Reading a nanobody interface against the HigA antitoxin

The starting design is a nanobody that sits with all three CDRs against a largely helical, nonpolar patch on a HigA family addiction module antitoxin from Pseudomonadota.

Target: MRTITRNAGIRQHNPPHPGEVLAGLWMGPLGLTVTAVADALGVSRKTVSKIVNGGGAITPEMAMRLELAFGASAQSWLGHQSAYDLWQVEQERARLAKQVQRIPQAA

Starting nanobody: QVQLVESGGGLVQAGGSLRLSCAASGITSSLDLMAWYRQDPGKQRALVARITSVGLTGYDDSVKGRFTISRDNAKNTVHLQMNSLKPEDTAVYYCNAFDFDPYREYWGQGTQVTVSS

Modelled complex:
Amino acid sequence: MRTITRNAGIRQHNPPHPGEVLAGLWMGPLGLTVTAVADALGVSRKTVSKIVNGGGAITPEMAMRLELAFGASAQSWLGHQSAYDLWQVEQERARLAKQVQRIPQAA
Amino acid sequence: QVQLVESGGGLVQAGGSLRLSCAASGITSSLDLMAWYRQDPGKQRALVARITSVGLTGYDDSVKGRFTISRDNAKNTVHLQMNSLKPEDTAVYYCNAFDFDPYREYWGQGTQVTVSS
Repeated sequence: MRTITRNAGIRQHNPPHPGEVLAGLWMGPLGLTVTAVADALGVSRKTVSKIVNGGGAITPEMAMRLELAFGASAQSWLGHQSAYDLWQVEQERARLAKQVQRIPQAA
Repeated sequence: QVQLVESGGGLVQAGGSLRLSCAASGITSSLDLMAWYRQDPGKQRALVARITSVGLTGYDDSVKGRFTISRDNAKNTVHLQMNSLKPEDTAVYYCNAFDFDPYREYWGQGTQVTVSS
């Protein structure tokens, strides 16, 4: 079982995609299907399916729809999406470091 | 520091009722999810019921129609009304809460429910 750190100063290691959290913590325990969630959110089933499968990002508009439907704040959904995205980019740190110079470094 | 404290467990005869309560302290905002789990000896904890901050509920099939979860957001308390209890409901019941930001999960220490035939 994955342990979730409570220390705000520590970036979470390999965080789940927020769609996995939606499916595992809200949809499953509440008995909600992709279709039911899509209807509640006012979006297509394809849109919800992409999010829960990790293929679609939670946009600011989607985050607001999720807040309205489920109560968890839009800011929280966006924060989790950002944490996931940063983890993906962290795996490219060495490549990016070869392309980027510290400011000021011209000397 | 968030702490969850359960109460209301005990011994009851089959067909009886119990009401479990759980109070969360040390939190400054509403918890996004609150739930009750139970653990049979030698098994993993299993979800019994879950409730969102907006009152959406979900139940394990084995307890639907017999158990009712409710919460008071202002007090950060969750309750489980258990009616028509069966010996199979005998377990340690754990209060669970989840704060989606900063993504923290909390557990109580558990309360024993024993249903005698």

Numbering runs sequentially along each chain, with no antibody scheme. Every structure and outcome here reflects a prediction of the interface, and none comes from the bench.

In CDR3, Phe100 nestles among target Val21, Trp26, Ala72, Ser76, Trp77 and His80, with Phe98, Asp101 and Tyr103 making contacts nearby. CDR1 rests Leu33 on target Leu25 and Trp26. CDR2 covers target Pro29, Leu30 and Phe70, and framework Leu47 also meets Pro29. Each candidate is compared with the baseline, meaning the best design so far.

The way I see the prediction, Phe98Tyr/Tyr106Arg is a large loss for binding. In CDR3, Phe98 lies against target Leu25, while Tyr106 has no steady contact. The candidate has no reliable pose, so its new contacts can't be read. A hydroxyl may be unwelcome beside the leucine, but the added arginine could equally be responsible.

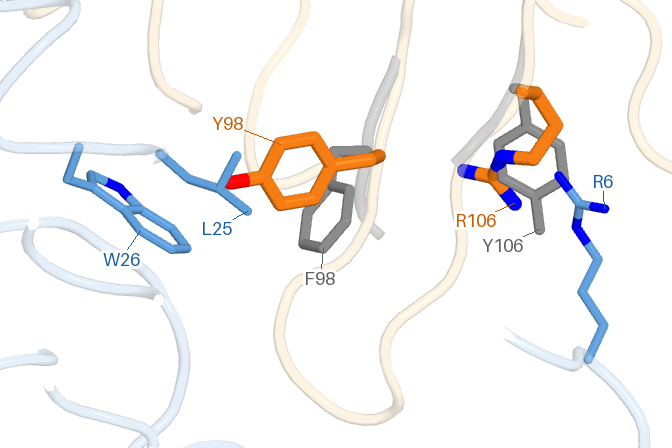
Phe98Tyr/Tyr106Arg overlaid on the baseline pose near target Arg6, Leu25 and Trp26, with old side chains gray, new ones orange and target residues blue. In every panel, a dashed line is a polar contact in that particular model; the text counts only contacts that most of the models share.

Once Ser30Arg/Pro102Arg is in place, the binder is predicted to bind more tightly. Neither original residue holds a steady contact. Now Arg30 in CDR1 brushes target Gly71 and Ser73, Arg102 in CDR3 grazes target Ile4, Thr5 and Arg6, and the binder's Asp101 gains a hydrogen bond to target Ser76. Replacing proline might let CDR3 settle differently, though I can't divide the credit. This becomes the baseline.

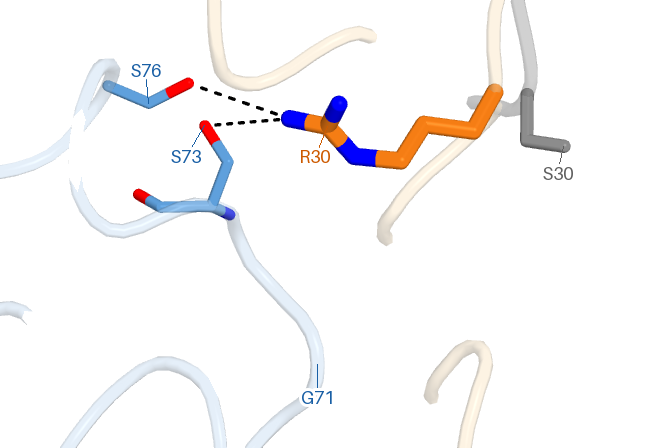
Ser30Arg with target Gly71, Ser73 and Ser76.

Quick pass on Leu33Lys/Glu105Asp: it seems to hurt predicted binding badly. Leu33 covers target Leu25 and Trp26, whereas Glu105 in CDR3 only skims the target's N-terminus. No convincing pose emerges. My main suspect is the lysine, since burying a charge against nonpolar side chains is usually expensive.

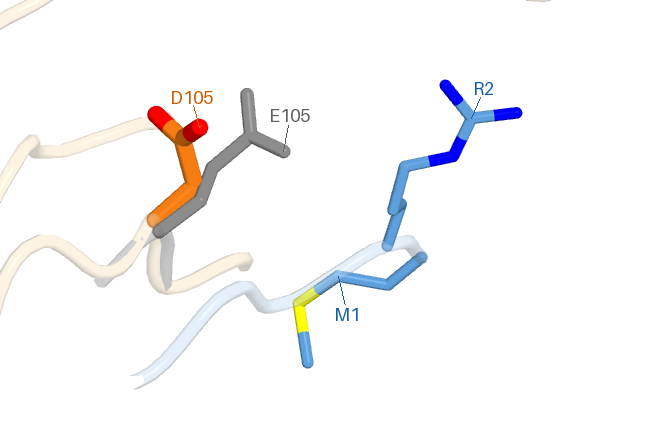
Glu105Asp overlaid on the baseline pose near target Met1 and Arg2.

In the Asp32Ser/Val54Ala variant, the modelled hold on the target is much weaker. Asp32 in CDR1 lightly touches target Trp26, Gly71 and Ala72, and Val54 in CDR2 sits against target Phe70 and Gly71. With both shortened, the binder can't be placed with confidence. Alanine may simply be too small to cover the phenylalanine ring.

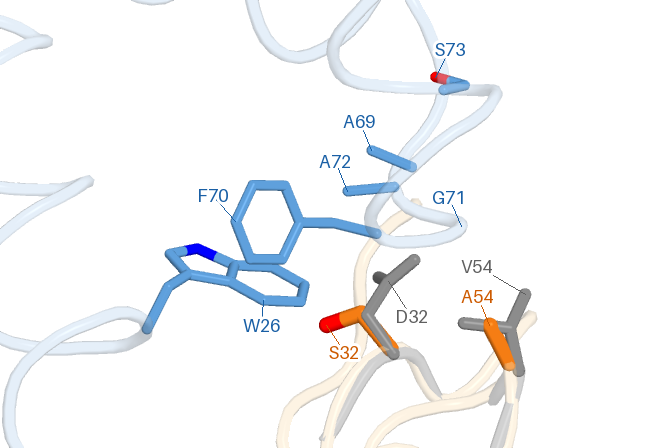
Asp32Ser/Val54Ala overlaid on the baseline pose near target Trp26, Phe70, Gly71 and Ala72.

Predicted binding after Asp101Trp/Tyr106Trp: sharply reduced. In this baseline, Asp101 forms a salt bridge with target Arg6 and a hydrogen bond to Ser76, while Tyr106 just reaches target Met1. The pose becomes uncertain. Tryptophan cannot stand in for a carboxylate, and either bulky ring might also crowd the loop.

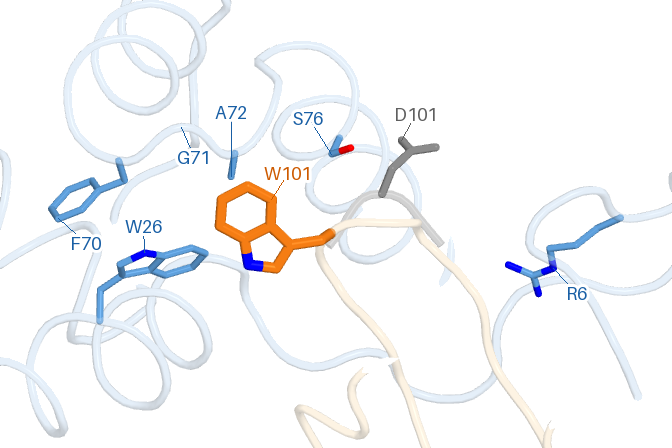
Asp101Trp with target Arg6, Ala72 and Ser76.

Predicted binding by the Arg50Met/Tyr103Phe variant far surpasses that of the baseline. Arg50 in CDR2 hydrogen bonds to the backbone of target Leu25 and leans on Pro29. Met50 gives up that bond and lies across both Pro29 and Leu30. Tyr103 contacts target Ile4, Val21, Leu25 and His80, while Phe103 keeps Val21 and His80 and exchanges the others for Pro16. Both mutations remove polar groups from greasy surroundings, which plausibly lowers the cost of shedding water. The pair is carried forward.

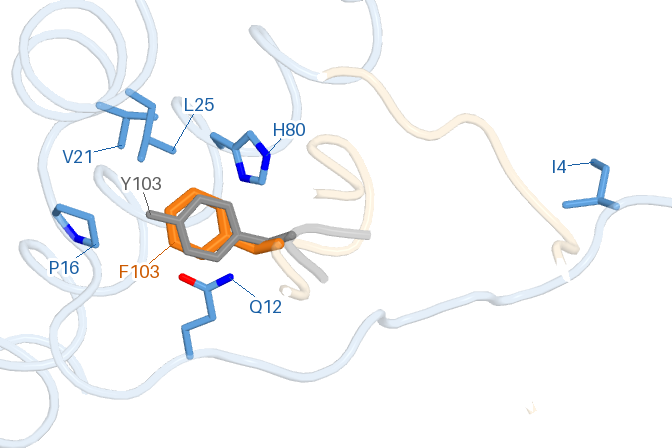
Tyr103Phe with target Pro16, Val21, Leu25 and His80.

The way I read the model, Leu33Gly/Ser53Gly is a loss for binding. Leu33's packing on target Leu25 and Trp26 disappears, as does the slight touch between Ser53 in CDR2 and target Gly71. The pose shifts, and the binder's Val54 comes off target Phe70. Together with the lysine result, this suggests position 33 needs nonpolar bulk, although glycines may also loosen the loops.

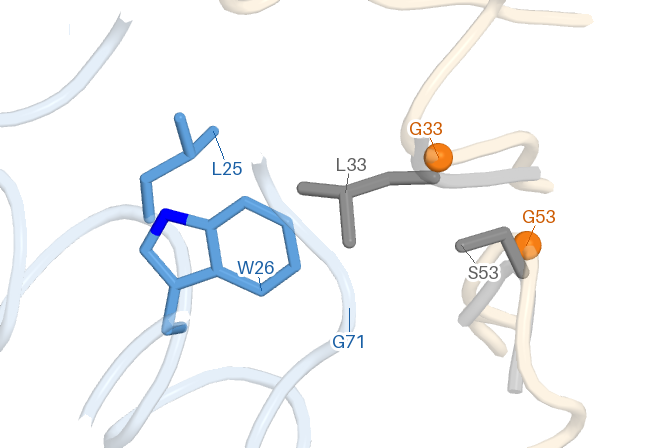
Leu33Gly/Ser53Gly with target Leu25, Trp26 and Gly71.

With Phe100Tyr/Asp101His in place, the binder is expected to bind far more loosely. Phe100 fills the pocket around target Val21, Trp26 and Trp77 and makes a backbone hydrogen bond to His80, while Asp101 bonds to target Ser76. The candidate finds no dependable pose. The pocket may have no room or partner for a hydroxyl, but histidine next door complicates that reading.

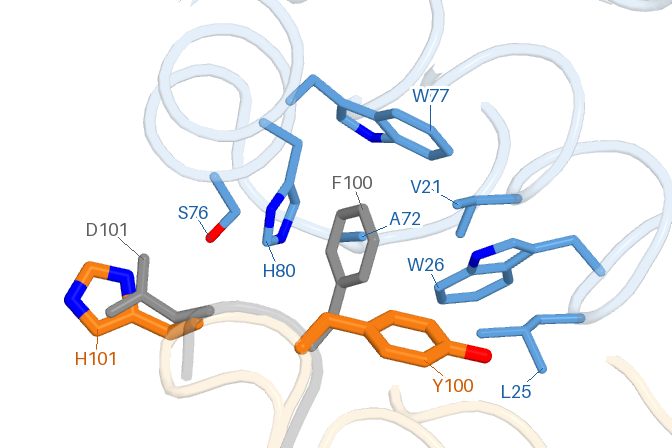
Phe100Tyr/Asp101His overlaid on the baseline pose near target Val21, Trp26, Ser76, Trp77 and His80.

Quick pass on Asp32Phe/Leu56Phe: it looks very damaging to computed binding. Asp32 now rests on target Trp26, and Leu56 in CDR2 spans target Leu30 and Phe70. With rings at both positions, there is no trustworthy pose. I infer that shape matters here, because extra hydrophobic surface only pays if it fits.

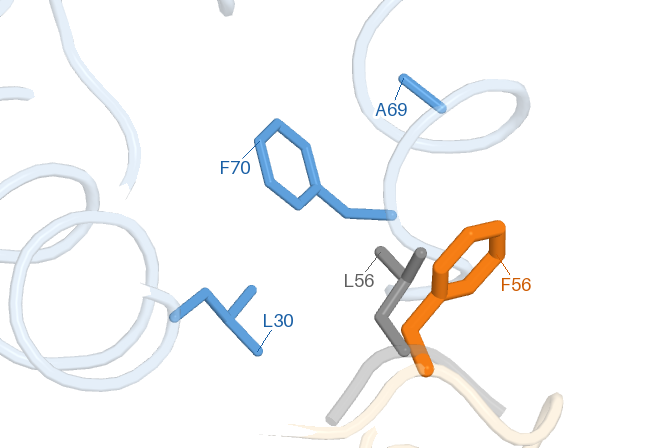
Leu56Phe overlaid on the baseline pose near target Leu30, Ala69 and Phe70.

In the Phe100Ser/Phe103Asp variant, the binder's predicted grip is far weaker. Phe100 leaves its pocket, and Phe103 no longer offers a ring to target Pro16, Val21 and His80. The model cannot settle on a placement. Small polar replacements would presumably leave much of this nonpolar surface uncovered.

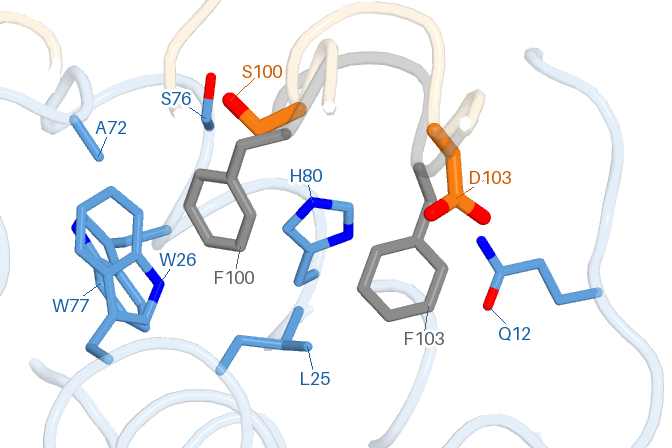
Phe100Ser/Phe103Asp overlaid on the baseline pose near target Trp26, Trp77 and His80.

Computed binding after Ser53Glu/Glu105Arg: improved. Glu53 only grazes target Gly71, just as the serine does. Arg105 picks up a light touch on target Leu25, where the glutamate has no steady partner. These contacts don't explain the gain, but they do suggest that the rim tolerates charged side chains. This is the new baseline.

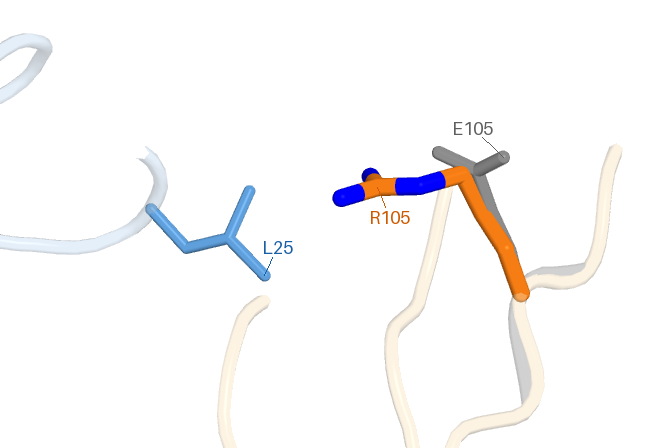
Glu105Arg with target Leu25.

Modelled binding by the Asp101Asn/Phe103Asp variant trails that of the baseline. Asn101 preserves the hydrogen bond to target Ser76. Asp103 still reaches target His80 but loses the Val21 contact that phenylalanine makes. That lost packing is the likelier cause, though removing the charge at 101 may contribute. Since Asp103 still allows a pose here, Phe100Ser looks like the more disruptive half of the earlier pair.

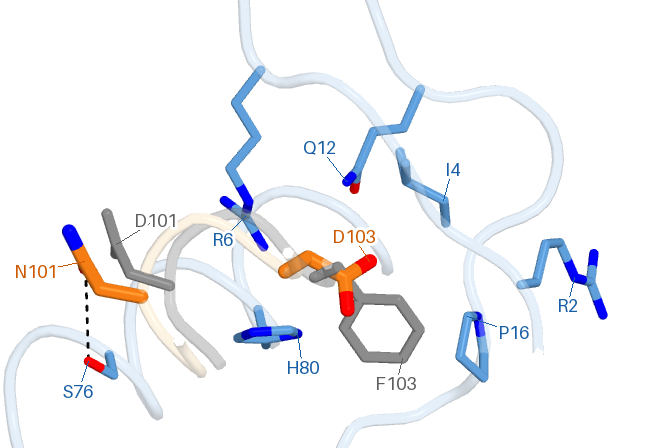
Asp101Asn/Phe103Asp with target Arg6, Pro16, Ser76 and His80.

As I see it, Met50Arg/Phe98Leu is a large predicted loss for binding. Arg50 recovers its hydrogen bond to the backbone of target Leu25 and keeps Pro29, but drops Leu30. Leu98 hardly reaches target Leu25, which phenylalanine packs against. Elsewhere, the binder's Thr52 gains contact with target Trp26, and Asp101 and Arg102 gain backbone hydrogen bonds involving target Arg6. Evidently these additions don't compensate, which fits the idea that nonpolar coverage counts for more on this face.

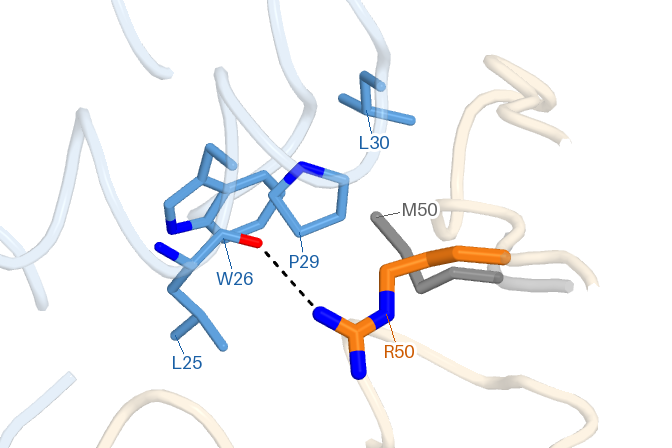
Met50Arg with target Leu25, Trp26, Pro29 and Leu30.

Once Phe100Ser/Asp101Glu goes in, the binder is predicted to bind much more loosely. Serine takes the ring out of the pocket by target Trp26 and Trp77, and glutamate lengthens the side chain that bonds to target Ser76. No credible pose remains. Keeping the negative charge and Phe103 is not enough, which again points toward Phe100 without isolating it.

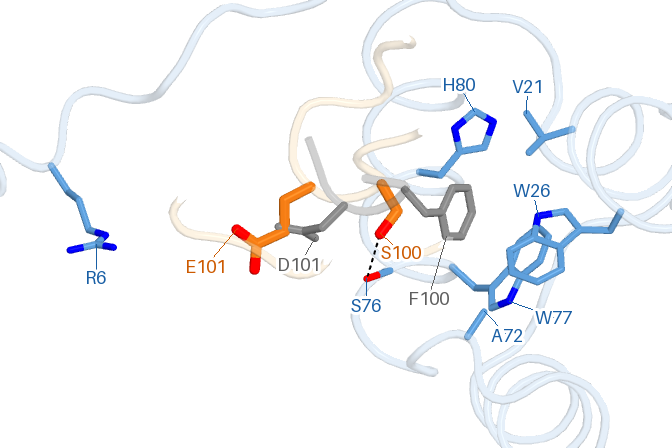
Phe100Ser/Asp101Glu overlaid on the baseline pose near target Val21, Trp26, Ser76 and Trp77.

Quick pass on Leu56Phe/Gly58Pro: it seems to cost a great deal of predicted binding. Phe56 keeps target Leu30 but loses Phe70, and the binder's Val54 loses its packing on target Gly71. Pro58 presses on target Pro29 and Leu30, which glycine only brushes. The ring may fit poorly, or proline may distort the end of CDR2. Either way, closer contact at 58 doesn't rescue the candidate.

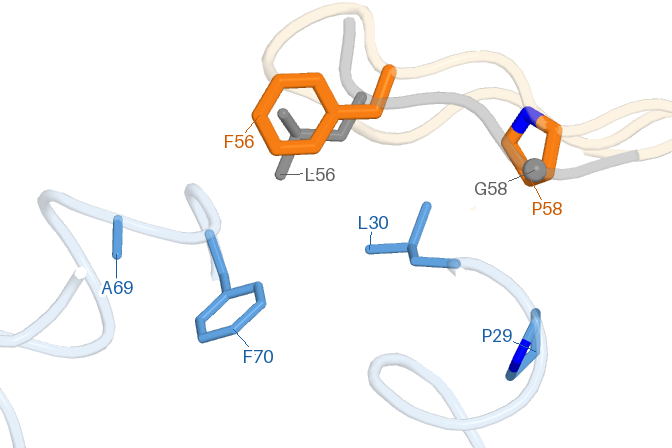
Leu56Phe/Gly58Pro with target Pro29, Leu30 and Phe70.

In the Thr52Asn/Gly58Ser variant, the computed hold on the target is much weaker. Thr52 in CDR2 sits on target Leu30, and Gly58 lies just at the edge of Pro29 and Leu30. The placement is too uncertain to give new contacts. Asparagine lacks threonine's methyl group, and position 58 may have little space for a side chain, which would also fit the proline result.

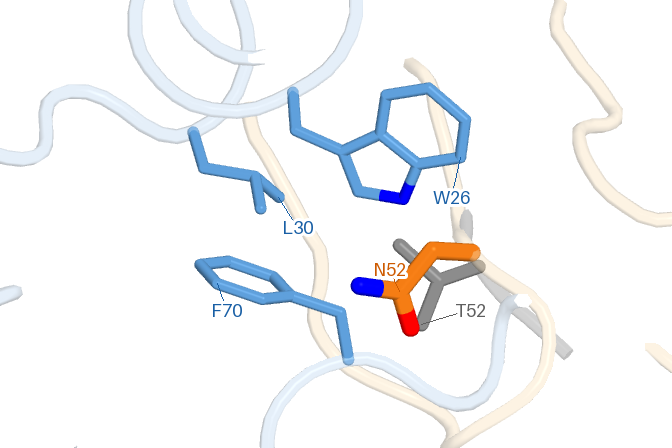
Thr52Asn overlaid on the baseline pose near target Trp26, Leu30 and Phe70.

The best design overall is Ser30Arg/Arg50Met/Ser53Glu/Pro102Arg/Tyr103Phe/Glu105Arg. It has a confidently modelled interface and is predicted to bind far better than the start.

Final nanobody: QVQLVESGGGLVQAGGSLRLSCAASGITSRLDLMAWYRQDPGKQRALVAMITEVGLTGYDDSVKGRFTISRDNAKNTVHLQMNSLKPEDTAVYYCNAFDFDRFRRYWGQGTQVTVSS

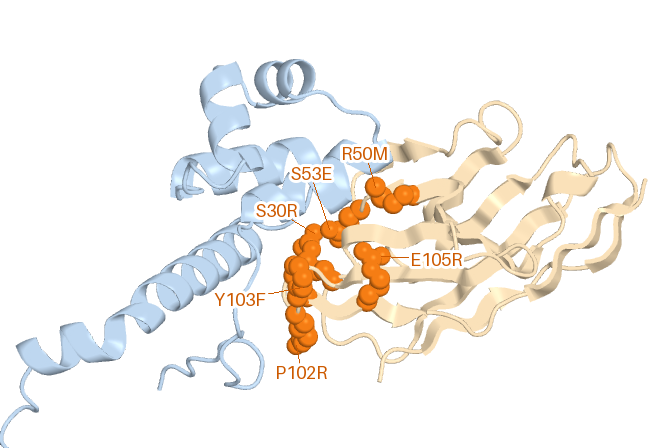
The final complex, with the target pale blue, the binder pale orange and side chains that differ from the start as orange spheres.

What the predictions favor against this target is close-fitting nonpolar coverage. In CDR3, that means Phe100 in the pocket formed by target Val21, Trp26, Ala72, Ser76, Trp77 and His80, with Phe103 on Val21 and His80, and Phe98 on Leu25. Beside them, Asp101 supplies a small hydrogen-bonding partner for target Ser76. In CDR1, Leu33 covers target Leu25 and Trp26. The stretch of target Pro29, Leu30 and Phe70 suits the binder's medium-sized Leu47, Met50, Thr52, Val54 and Leu56, with glycine kept at 58.

Charged side chains are accommodated at the rim, at binder positions 30, 53, 102 and 105. Since the mutations come in pairs, the individual preferences remain inferences. Still, the predictions argue against putting charges or hydroxyls into the nonpolar core, shrinking its side chains, adding rings at 32, 56 or 101, or trading packing for extra hydrogen bonds.